User: I have a nanobody aimed at Steroid Delta-isomerase from Actinomycetes. How does the starting design sit on it?
Target sequence: MAAQQIRETAERYVQLVATGPTSEILSLYAPDAVVEDPIGSDPRHGHEAIEQLYQALESMERKTELHAARIVGNHAAVSFTLVGEAGGHRMTLSAIDAMEFDEQGRITSMRAYWGPRRPDQRTDLSPATGPSAR
Starting design: EVKLVESGGGLVQPGGSLRLSCAASGSSSRPYLMGWYRQTPGKQRDLVADITRGGSAYYGDSVKGRFTISRDNTKNTVYLQMNSLKPEDTAVYYCYGQGGMLRQYWGQGTQVTVSS

Structure prediction before any mutation:
């Protein structure tokens, strides 16, 4: 599998997280793909379980920024930031996604590395401030 | 999907104790992070404590040494033991959970009132 094809798929993934419907994100995944988001979570097996992950984004205005992608063989590491906004509440996630690909160029494994925001740490995710401000 | 159900709130005298529980139910997903926020009227929710599936706990400065968070992953339940309660601990306490891709879960809140 060509590294350029894997890079293009990883870049398209980050684009689709910002602007695409869940069905287009799923089309990048092999049918039996496994997602762990974040690492340490229960794995999501197959399209039905993976769909639930991305459905959370559908009600948000979303933007992404790709920072880096590194490709080795059929593996990629992708660094990006996702900003979501809904109901006057802004959330930011900065993650590194480790991906594996099959011979058709579909994602077979995705593991997302990010952790909770805590004081004195660089944040991967802003804790919810919710409607409490109202 | 995941639903969070709190229990254990109530009225207690200063210096007293309460134990809050939050059970996660629904689909088989367990939130990576679970914890507690509290809110007084007209203010933002403040982080009280949270804990990862691996047991890494964090406490807000105003509750360190008085509150203890713990987690039973087999029951998908997080507990907040609140000791040495003060009137300023009076608030609605919300359980929350954090999943992937900005997925957040919130309970309905339980009132804790510390008053003579």
């Amino acid at each position: 599998m060509a590294a350029q094809q894997i890079r293009e798929t990883a870049e398209r993934y980050v684009q689709l997280v910002a602007t695409g419907p869940t069905s287009e994100i799923l089309s990048l995944y092999a049918p039996d793909a496994v997602v762990e988001d974040p690492i340490g979570s229960d794995p999501r097996h197959g399209h039905e379980a993976i769909e639930q992950l991305y459905q959370a984004l559908e009600s948000m205005e979303r933007k992404t920024e790709l920072h880096a992608a590194r490709i080795v063989g059929n593996h990629a590491a992708v660094s990006f930031t996702l900003v979501g906004e809904a109901g006057g509440h802004r959330m930011t996630l900065s993650a590194i996604d480790a991906m594996e690909f099959d011979e058709q160029g579909r994602i077979t494994s995705m593991r997302a590395y990010w952790g909770p925001r805590r004081p004195d740490q660089r944040t991967d995710l802003s804790p919810a401030t919710g409607p409490s401000a109202r | 999907e995941v639903k969070l159900v709190e229990s254990g709130g109530g009225l207690v005298q200063p210096g007293g104790s309460l134990r809050l529980s939050c059970a996660a139910s629904g689909s088989s997903s367990r939130p990576y992070l679970m914890g507690w926020y509290r809110q007084t009227p007209g203010k933002q929710r403040d982080l009280v404590a949270d804990i990862t599936r691996g047991g890494s706990a964090y406490y807000g400065d105003s509750v360190k040494g008085r509150f203890t968070i713990s987690r039973d992953n087999t029951k998908n339940t997080v507990y907040l033991q609140m000791n040495s309660l003060k009137p300023e601990d009076t608030a609605v306490y919300y359980c929350y959970g954090q999943g992937g891709m900005l997925r957040q879960y919130w309970g309905q809140g339980t009132q804790v009132t510390v008053s003579s």

Reply: Everything here, poses and outcomes alike, is a computed prediction; no assay stands behind it. Residues are numbered straight along each chain. In the modelled pose, CDR3 supplies most of the greasy contact: M101 lies against target residues L53, Y54 and L57, L102 sits among M60, L82, M91 and L93, Q98 rests on W114 and L125, and R103 meets A56. The backbone of G100 bonds to that of target D37. The other loops bring more charge. R30 (CDR1) and R53 (CDR2) both form salt bridges with target D42, while D50 (CDR2) forms one with target R118. Y58 and S56 also meet R118, Y32 covers P38 and G40, L33 touches P116, and E1 in the framework pairs with R44.

User: Take D50R+G99D. D50 holds target R118 by a salt bridge, and G99, in CDR3, sits lightly near D37, P38 and W114. If both mutations were made, would binding to the target suffer?

Reply: Yes, predicted binding would suffer badly, so the starting design remains the working design. The model no longer places this binder with any certainty, so there are no new contacts to read. A likely reason is that R50 sets a positive charge near the positive R118, where D50 offered a negative one.

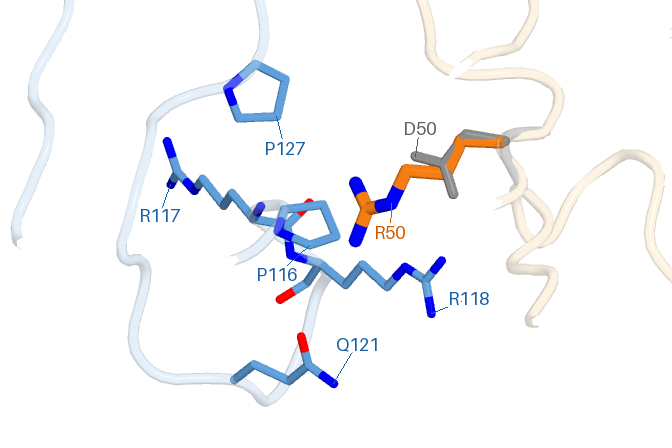
D50R, with the old side chain in gray, the new one in orange and target residues including R118 and P127 in blue, laid onto the earlier design's pose. Each close-up shows one of several predicted models, with close polar atoms joined by dashes; the text counts only contacts that most of the models share.

User: Next, Y32V+M101L. Y32 is the CDR1 residue on P38 and G40; M101 is the CDR3 residue on L53, Y54 and L57. How does this pair alter the interaction?

Reply: It leaves the predicted interaction about unaltered, and the working design stays as it was. V32 still covers P38 and now meets S41 rather than G40. L101 keeps all three of M101's neighbors, and its backbone gains a hydrogen bond to D37. Both new side chains are still hydrophobic, which may be why little changes, even though the pose shifts.

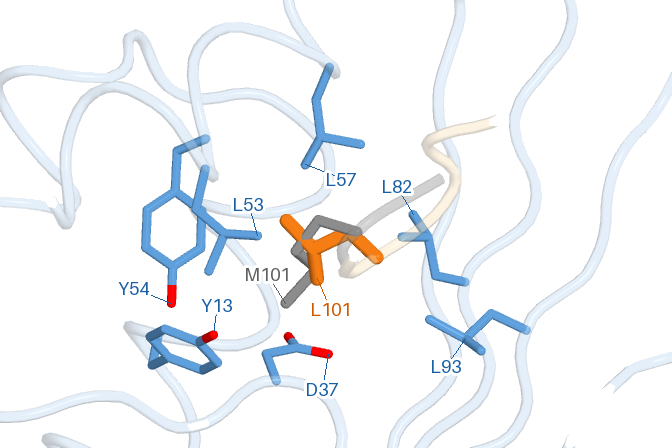
M101L beside target residues L53, Y54 and L57.

User: What about S29N+R30Y in CDR1? S29 only grazes target D42 and R44, while R30 has a salt bridge and a backbone hydrogen bond with D42. Could the pair boost binding?

Reply: Yes, it likely boosts binding, by a plain margin in the predictions. Both mutations carry forward into the working design. N29 now rests on R44, while Y30 has only a faint contact with D42. The contacts don't fully explain the gain, since a salt bridge disappears. N29's firmer hold on R44 may help, but the two mutations are not tested apart.

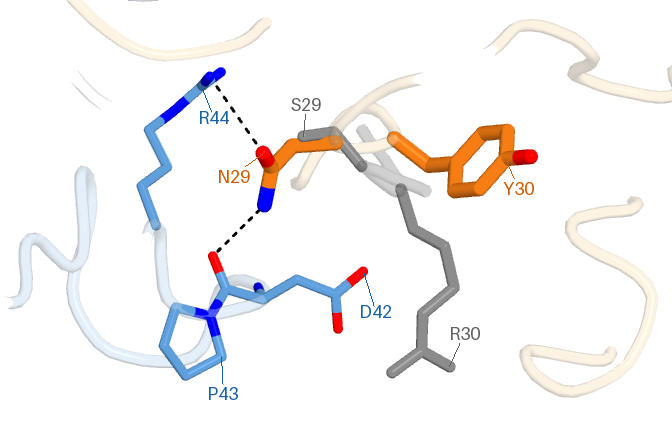
S29N and R30Y near target residues D42, P43 and R44.

User: Now S28T+N29S+Q98L. S28 sits lightly near Q52, N29 rests on R44, and Q98 lies on W114. How does this design compare with the working design?

Reply: It probably underperforms it, so none of the three is kept. T28 makes only slight contact with D42 and Q52, and S29 falls back to a light touch on D42 and R44. L98 actually gains neighbors, meeting W114, P116 and L125. The shorter S29 losing its hold on R44 is a possible cost, though the pose also shifts and the three changes can't be separated.

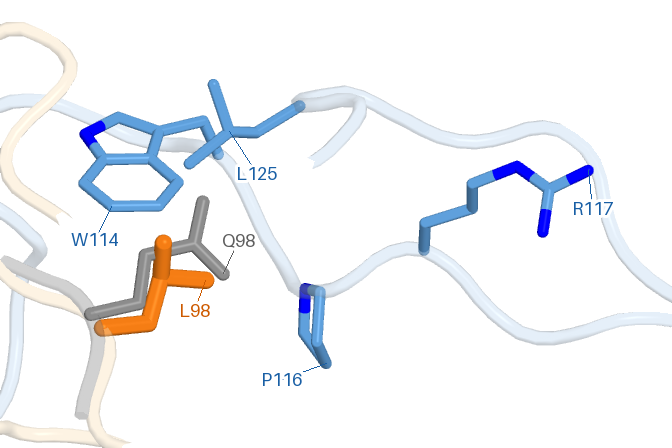
Q98L beside target residues W114, P116, R117 and L125.

User: Consider L33F+Y58E. L33, in CDR1, meets P116; Y58, in CDR2, lies on R118 and P119. Is the result a stronger binder than the working design, or a weaker one?

Reply: A stronger binder, by prediction, and plainly so. It becomes the working design. F33 spreads over W114, G115 and P116, and E58 forms a salt bridge with R118. As the pose shifts, Y37 also reaches P119 and Q98 reaches R117. The larger aromatic side chain at 33 and the opposite charge at 58 both look favorable, but they arrive together, so neither can claim the gain.

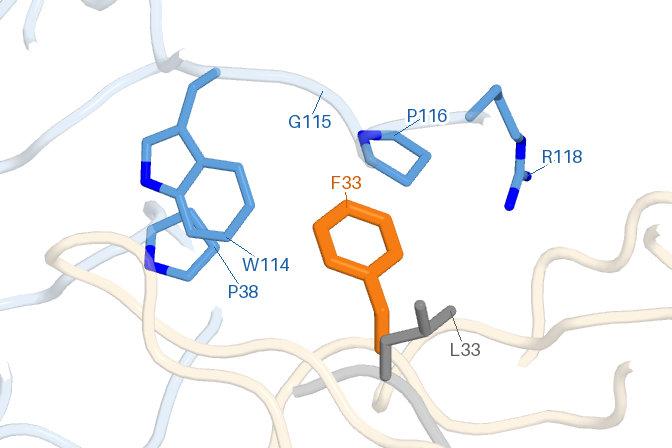
L33F near target residues W114, G115 and P116.

User: On this new footing, Y32 covers P38, G40 and S41, and the side chain of Q98 hydrogen-bonds to the backbone of R117. If Y32K+Q98L were made, would binding suffer?

Reply: Yes, predicted binding would suffer, and the working design is unchanged. K32 stays on P38 and G40, and its side chain bonds to the backbone of I39. L98 turns to W114 and P116. The pose shifts, however, and E58 loses its salt bridge with R118, as L47 loses its contact with the same residue. Losing that charge pairing is a plausible cost.

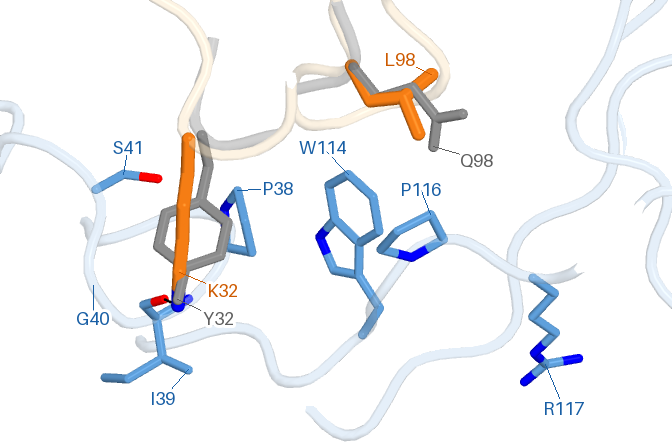
Y32K and Q98L among target residues P38, I39, G40, W114 and P116.

User: How would Y32H+L102F+Y105D alter the interaction? Y32 is on P38, G40 and S41, L102 sits among M60, L82, M91, T92 and L93, and Y105, late in CDR3, has no steady contact.

Reply: The interaction is greatly diminished in the predictions, and all three mutations are dropped. H32 keeps the same neighbors as Y32, and D105 still touches nothing steadily. F102 moves to V17, Y54, L57 and L82, leaving M60, M91, T92 and L93. Phenylalanine's larger side chain may not suit the place leucine filled, though Q98 also loses R117.

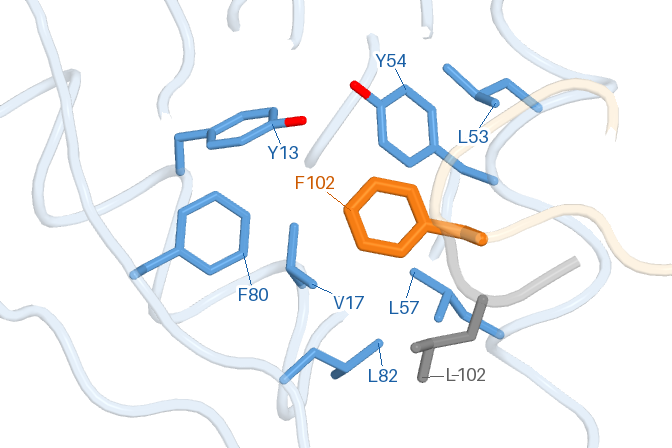
L102F near target residues V17, Y54, L57 and L82.

User: Could Y32N+R103N boost binding? R103, in CDR3, rests on A56, its side chain bonds to the backbone of Q52, and its own backbone bonds to R117. Y32 is placed as before.

Reply: No, the prediction is that it weakens binding, and the working design stands. N32 keeps only P38. N103 swaps its old contacts for a side-chain hydrogen bond to the backbone of L53. F33 and L102 each pick up a neighbor, P38 and L57, without rescuing the prediction. Asparagine is smaller than either residue it replaces, which fits the lost contact.

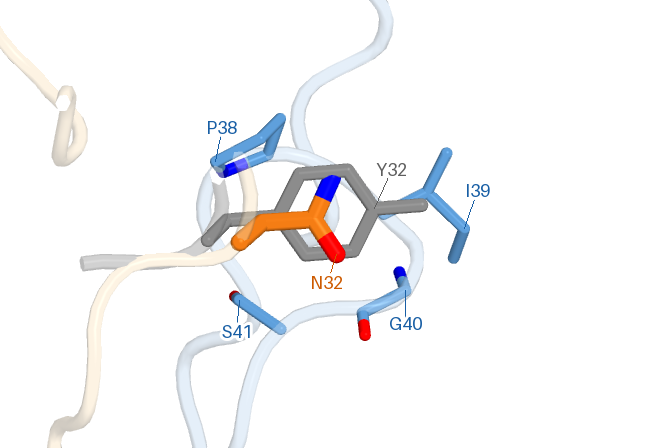
Y32N beside target residues P38, I39, G40 and S41.

User: Then G99K+L102I. G99 only brushes W114 and R117, and L102 is in its usual greasy surroundings. How does the pair affect this binder?

Reply: It probably underperforms the working design by a wide margin, so neither mutation is kept. The model offers no dependable placement, hence no new contacts. One possibility is that K99 brings a positive charge close to the positive R117, but I102 changes the side chain's shape at the same time.

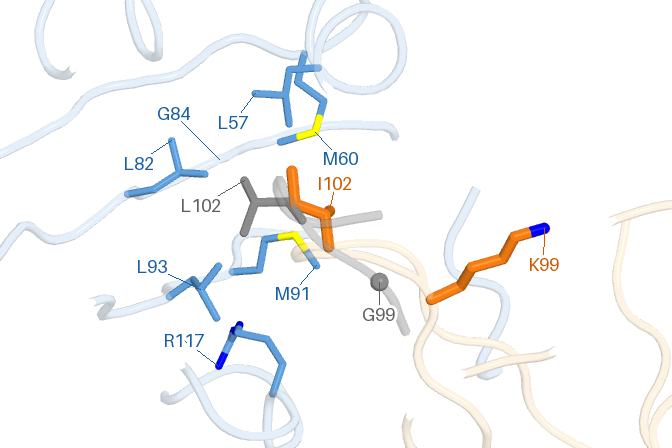
L102I and G99K near target residues M60, L82, M91, L93 and R117.

User: Which better describes F33M+G99Y, a stronger binder or a weaker one? F33 covers W114, G115 and P116, and G99 is still the lightly placed glycine.

Reply: A much weaker one, as predicted; the working design holds its place. Again the pose is too uncertain to read. M33 gives up the aromatic ring that lay beside W114 and P116, a likely loss, while Y99 adds bulk where there was none. The two effects can't be told apart.

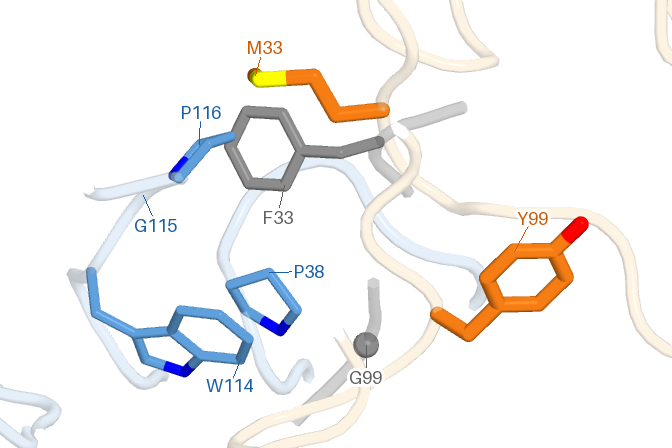
F33M and G99Y near target residues P38, W114, G115 and P116.

User: If Y32S+Y105Q were made, would binding suffer? Y32 still covers P38, G40 and S41, and Y105 still has no steady contact.

Reply: Yes, and heavily, according to the predictions, so both are set aside. No reliable pose emerges. S32 is small and polar where a large aromatic side chain covered P38, which may matter. Nothing in the contacts shows what Q105 does.

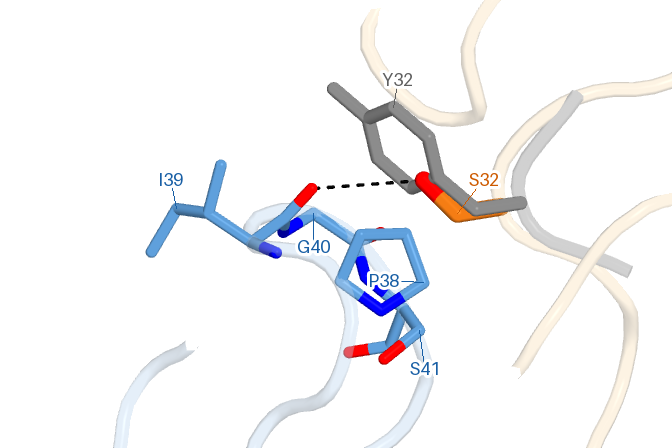
Y32S beside target residues P38, I39, G40 and S41.

User: How do three CDR3 changes, Q98S+R103D+Y105L, alter the interaction? Q98 holds R117, R103 reaches Q52, A56 and R117, and Y105 touches nothing steadily.

Reply: The predicted interaction is severely diminished, and the working design is kept. The model can't settle the binder on the target, so the new contacts are unknown. S98 and D103 are both shorter than the residues they replace and may not reach the same partners, but three changes at once leave the cause open.

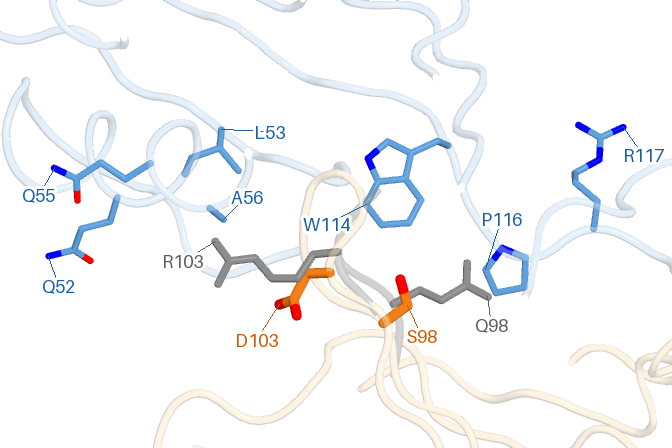
R103D and Q98S near target residues Q52, A56, W114 and R117.

User: Could G100F+R103L boost binding? G100 lies lightly near D37, L53 and W114, and R103 has the contacts just described.

Reply: No, predicted binding drops by a large amount, so neither is carried forward. Here the new contacts are visible, and they are plentiful: F100 lies on D37, L53, Y54 and L57, and L103 on A56 and L57. Yet M101 leaves L53 and Y54 for V17 and L82. The bulky F100 probably crowds M101 out, while L103 can't make the polar side-chain bond to Q52.

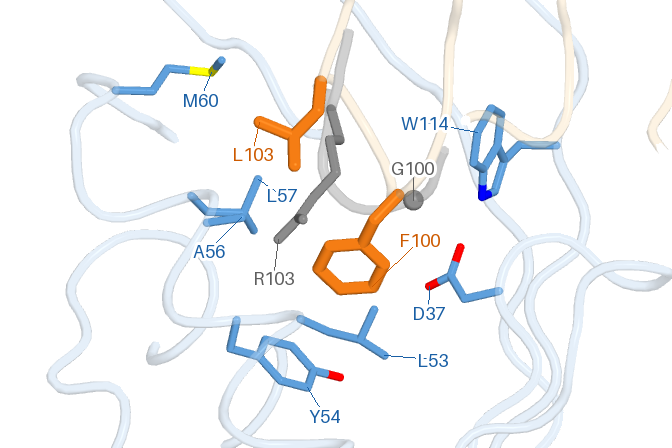
R103L and G100F near target residues D37, L53, Y54, A56 and L57.

User: What does R53F+G100D do, compared with the working design? R53, in CDR2, has the salt bridge with target D42, and G100 is unchanged from before.

Reply: It probably falls far short of the working design, which remains in place. No trustworthy pose results. F53 has no charge to pair with D42, a likely loss. D100 also places a negative charge near the negative D37, so the blame can't be assigned.

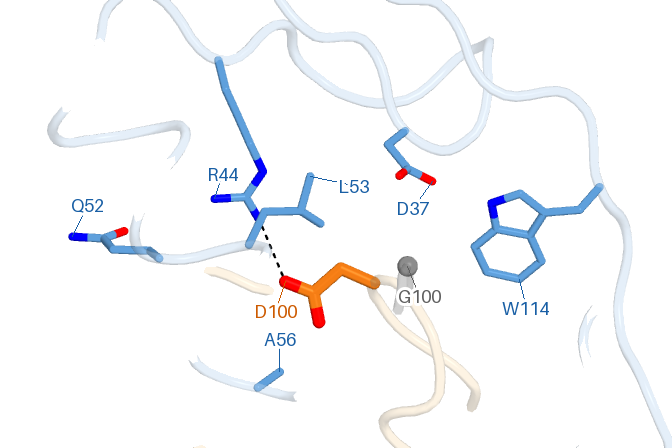
G100D near target residues D37, L53 and W114.

User: Is G100L+L102V the stronger binder or the weaker? G100 is the lightly placed glycine, and L102 sits among M60, L82, M91, T92 and L93.

Reply: The weaker, by a large predicted margin, so the working design doesn't change. The pose is lost here too. V102 is shorter than leucine and may fill that greasy site less well, though L100 adds bulk next to it.

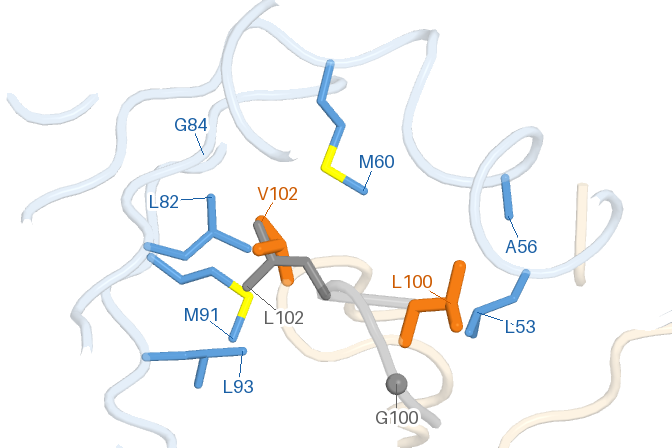
L102V and G100L near target residues L53, M60, L82, M91 and L93.

User: If T52S+E58Y+Q98L were made, would binding suffer? T52, in CDR2, has no steady contact, E58 pairs with R118, and Q98 holds R117.

Reply: No, predicted binding would actually improve, by a plain margin. All three enter the working design. S52 still touches nothing steadily. Y58 lies on R118 in place of the salt bridge, and L98 meets W114, P116 and L125. Y37 and L47 lose their contacts with P119 and R118 as the pose shifts. Greasy L98 suits its new neighbors, but it made similar contacts in two weaker designs, so its companions evidently matter.

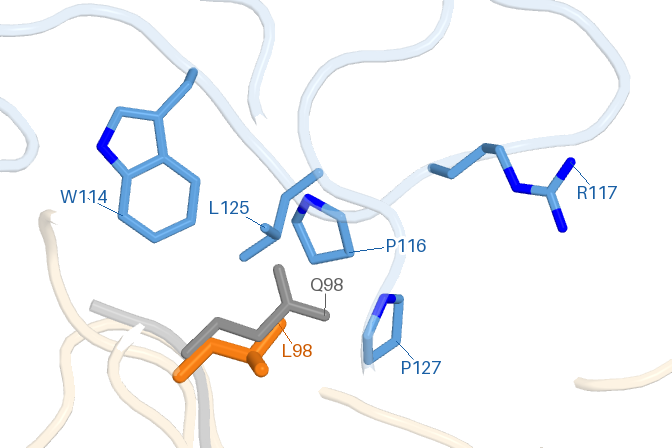
Q98L beside target residues W114, P116, R117 and L125.

User: And Y32P+D50N? Y32 now covers P38 and G40, and D50 has its salt bridge with R118. How is the interaction altered?

Reply: It is greatly diminished in the predictions, and the working design stays. P32 rests on P38 and S41. N50 makes only slight contact with P116, and L102 loses T92. Asparagine is uncharged, so the salt bridge with R118 is gone, a likely cost, though P32 may contribute.

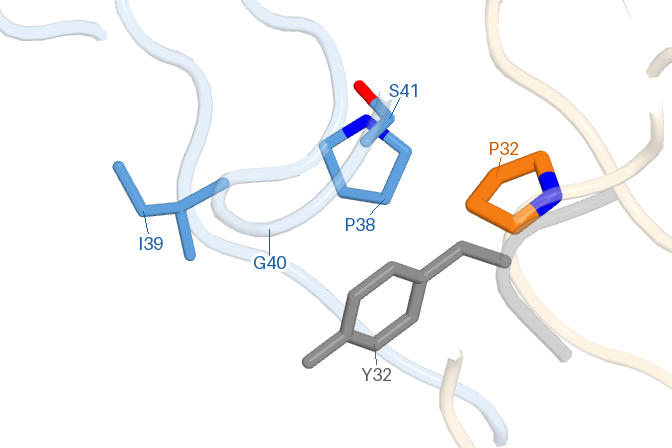
Y32P beside target residues P38, I39, G40 and S41.

User: Where does that leave the working design?

Reply: It is the best of them all, and predicted to be far better than the starting design, with moderate confidence in its interface. It differs by S29N, R30Y, L33F, T52S and Q98L; position 58 is back to tyrosine. Beyond the contacts already described, the side chain of N29 bonds to the backbone of D42, and Q104 reaches P127 and A128.
Final design: EVKLVESGGGLVQPGGSLRLSCAASGSSNYPYFMGWYRQTPGKQRDLVADISRGGSAYYGDSVKGRFTISRDNTKNTVYLQMNSLKPEDTAVYYCYGLGGMLRQYWGQGTQVTVSS

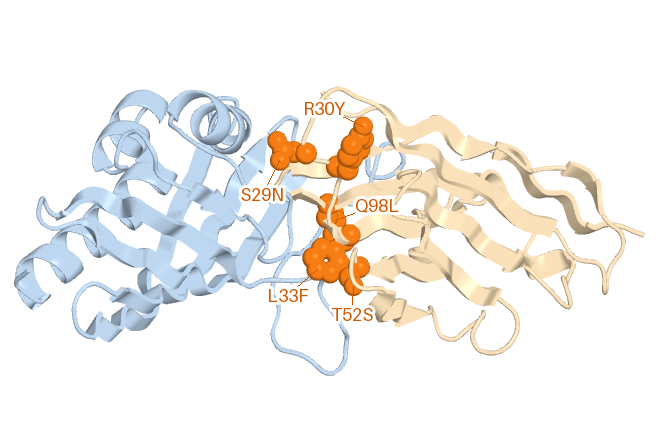
The whole final complex, target pale blue and binder pale orange, with the side chains that differ from the start as orange spheres.

User: So what does this target want from a binder?

Reply: The predictions favor a greasy CDR3 center with charged and aromatic contacts around it. Nearly every lesson comes from mutations made together, so each is a lean, not a proof.

At 102, keep leucine for M60, L82, M91 and L93: phenylalanine, isoleucine and valine all appear in much weaker designs. At 101, a hydrophobic side chain suits L53, Y54 and L57, and methionine and leucine look interchangeable. Keep glycine at 99 and 100, since every replacement comes with a steep predicted loss. At 103, arginine is favored over asparagine, aspartate and leucine.

For W114 and P116, phenylalanine at 33 is favored, and leucine at 98 in the right company. Position 50 wants a negative charge for R118, as both designs without it fare far worse. Position 53 seems to want a positive charge for D42. Position 58 tolerates glutamate or tyrosine against R118, and asparagine at 29 is favored over serine near R44. At 32, tyrosine is the safe choice over P38: valine holds level, while lysine, histidine, asparagine, serine and proline all sit in weaker designs.

Avoid, above all, reversing a charge that faces R118 or adding bulk at the CDR3 glycines. And don't judge by the amount of contact alone: G100F+R103L gains plenty and is still predicted to bind far worse.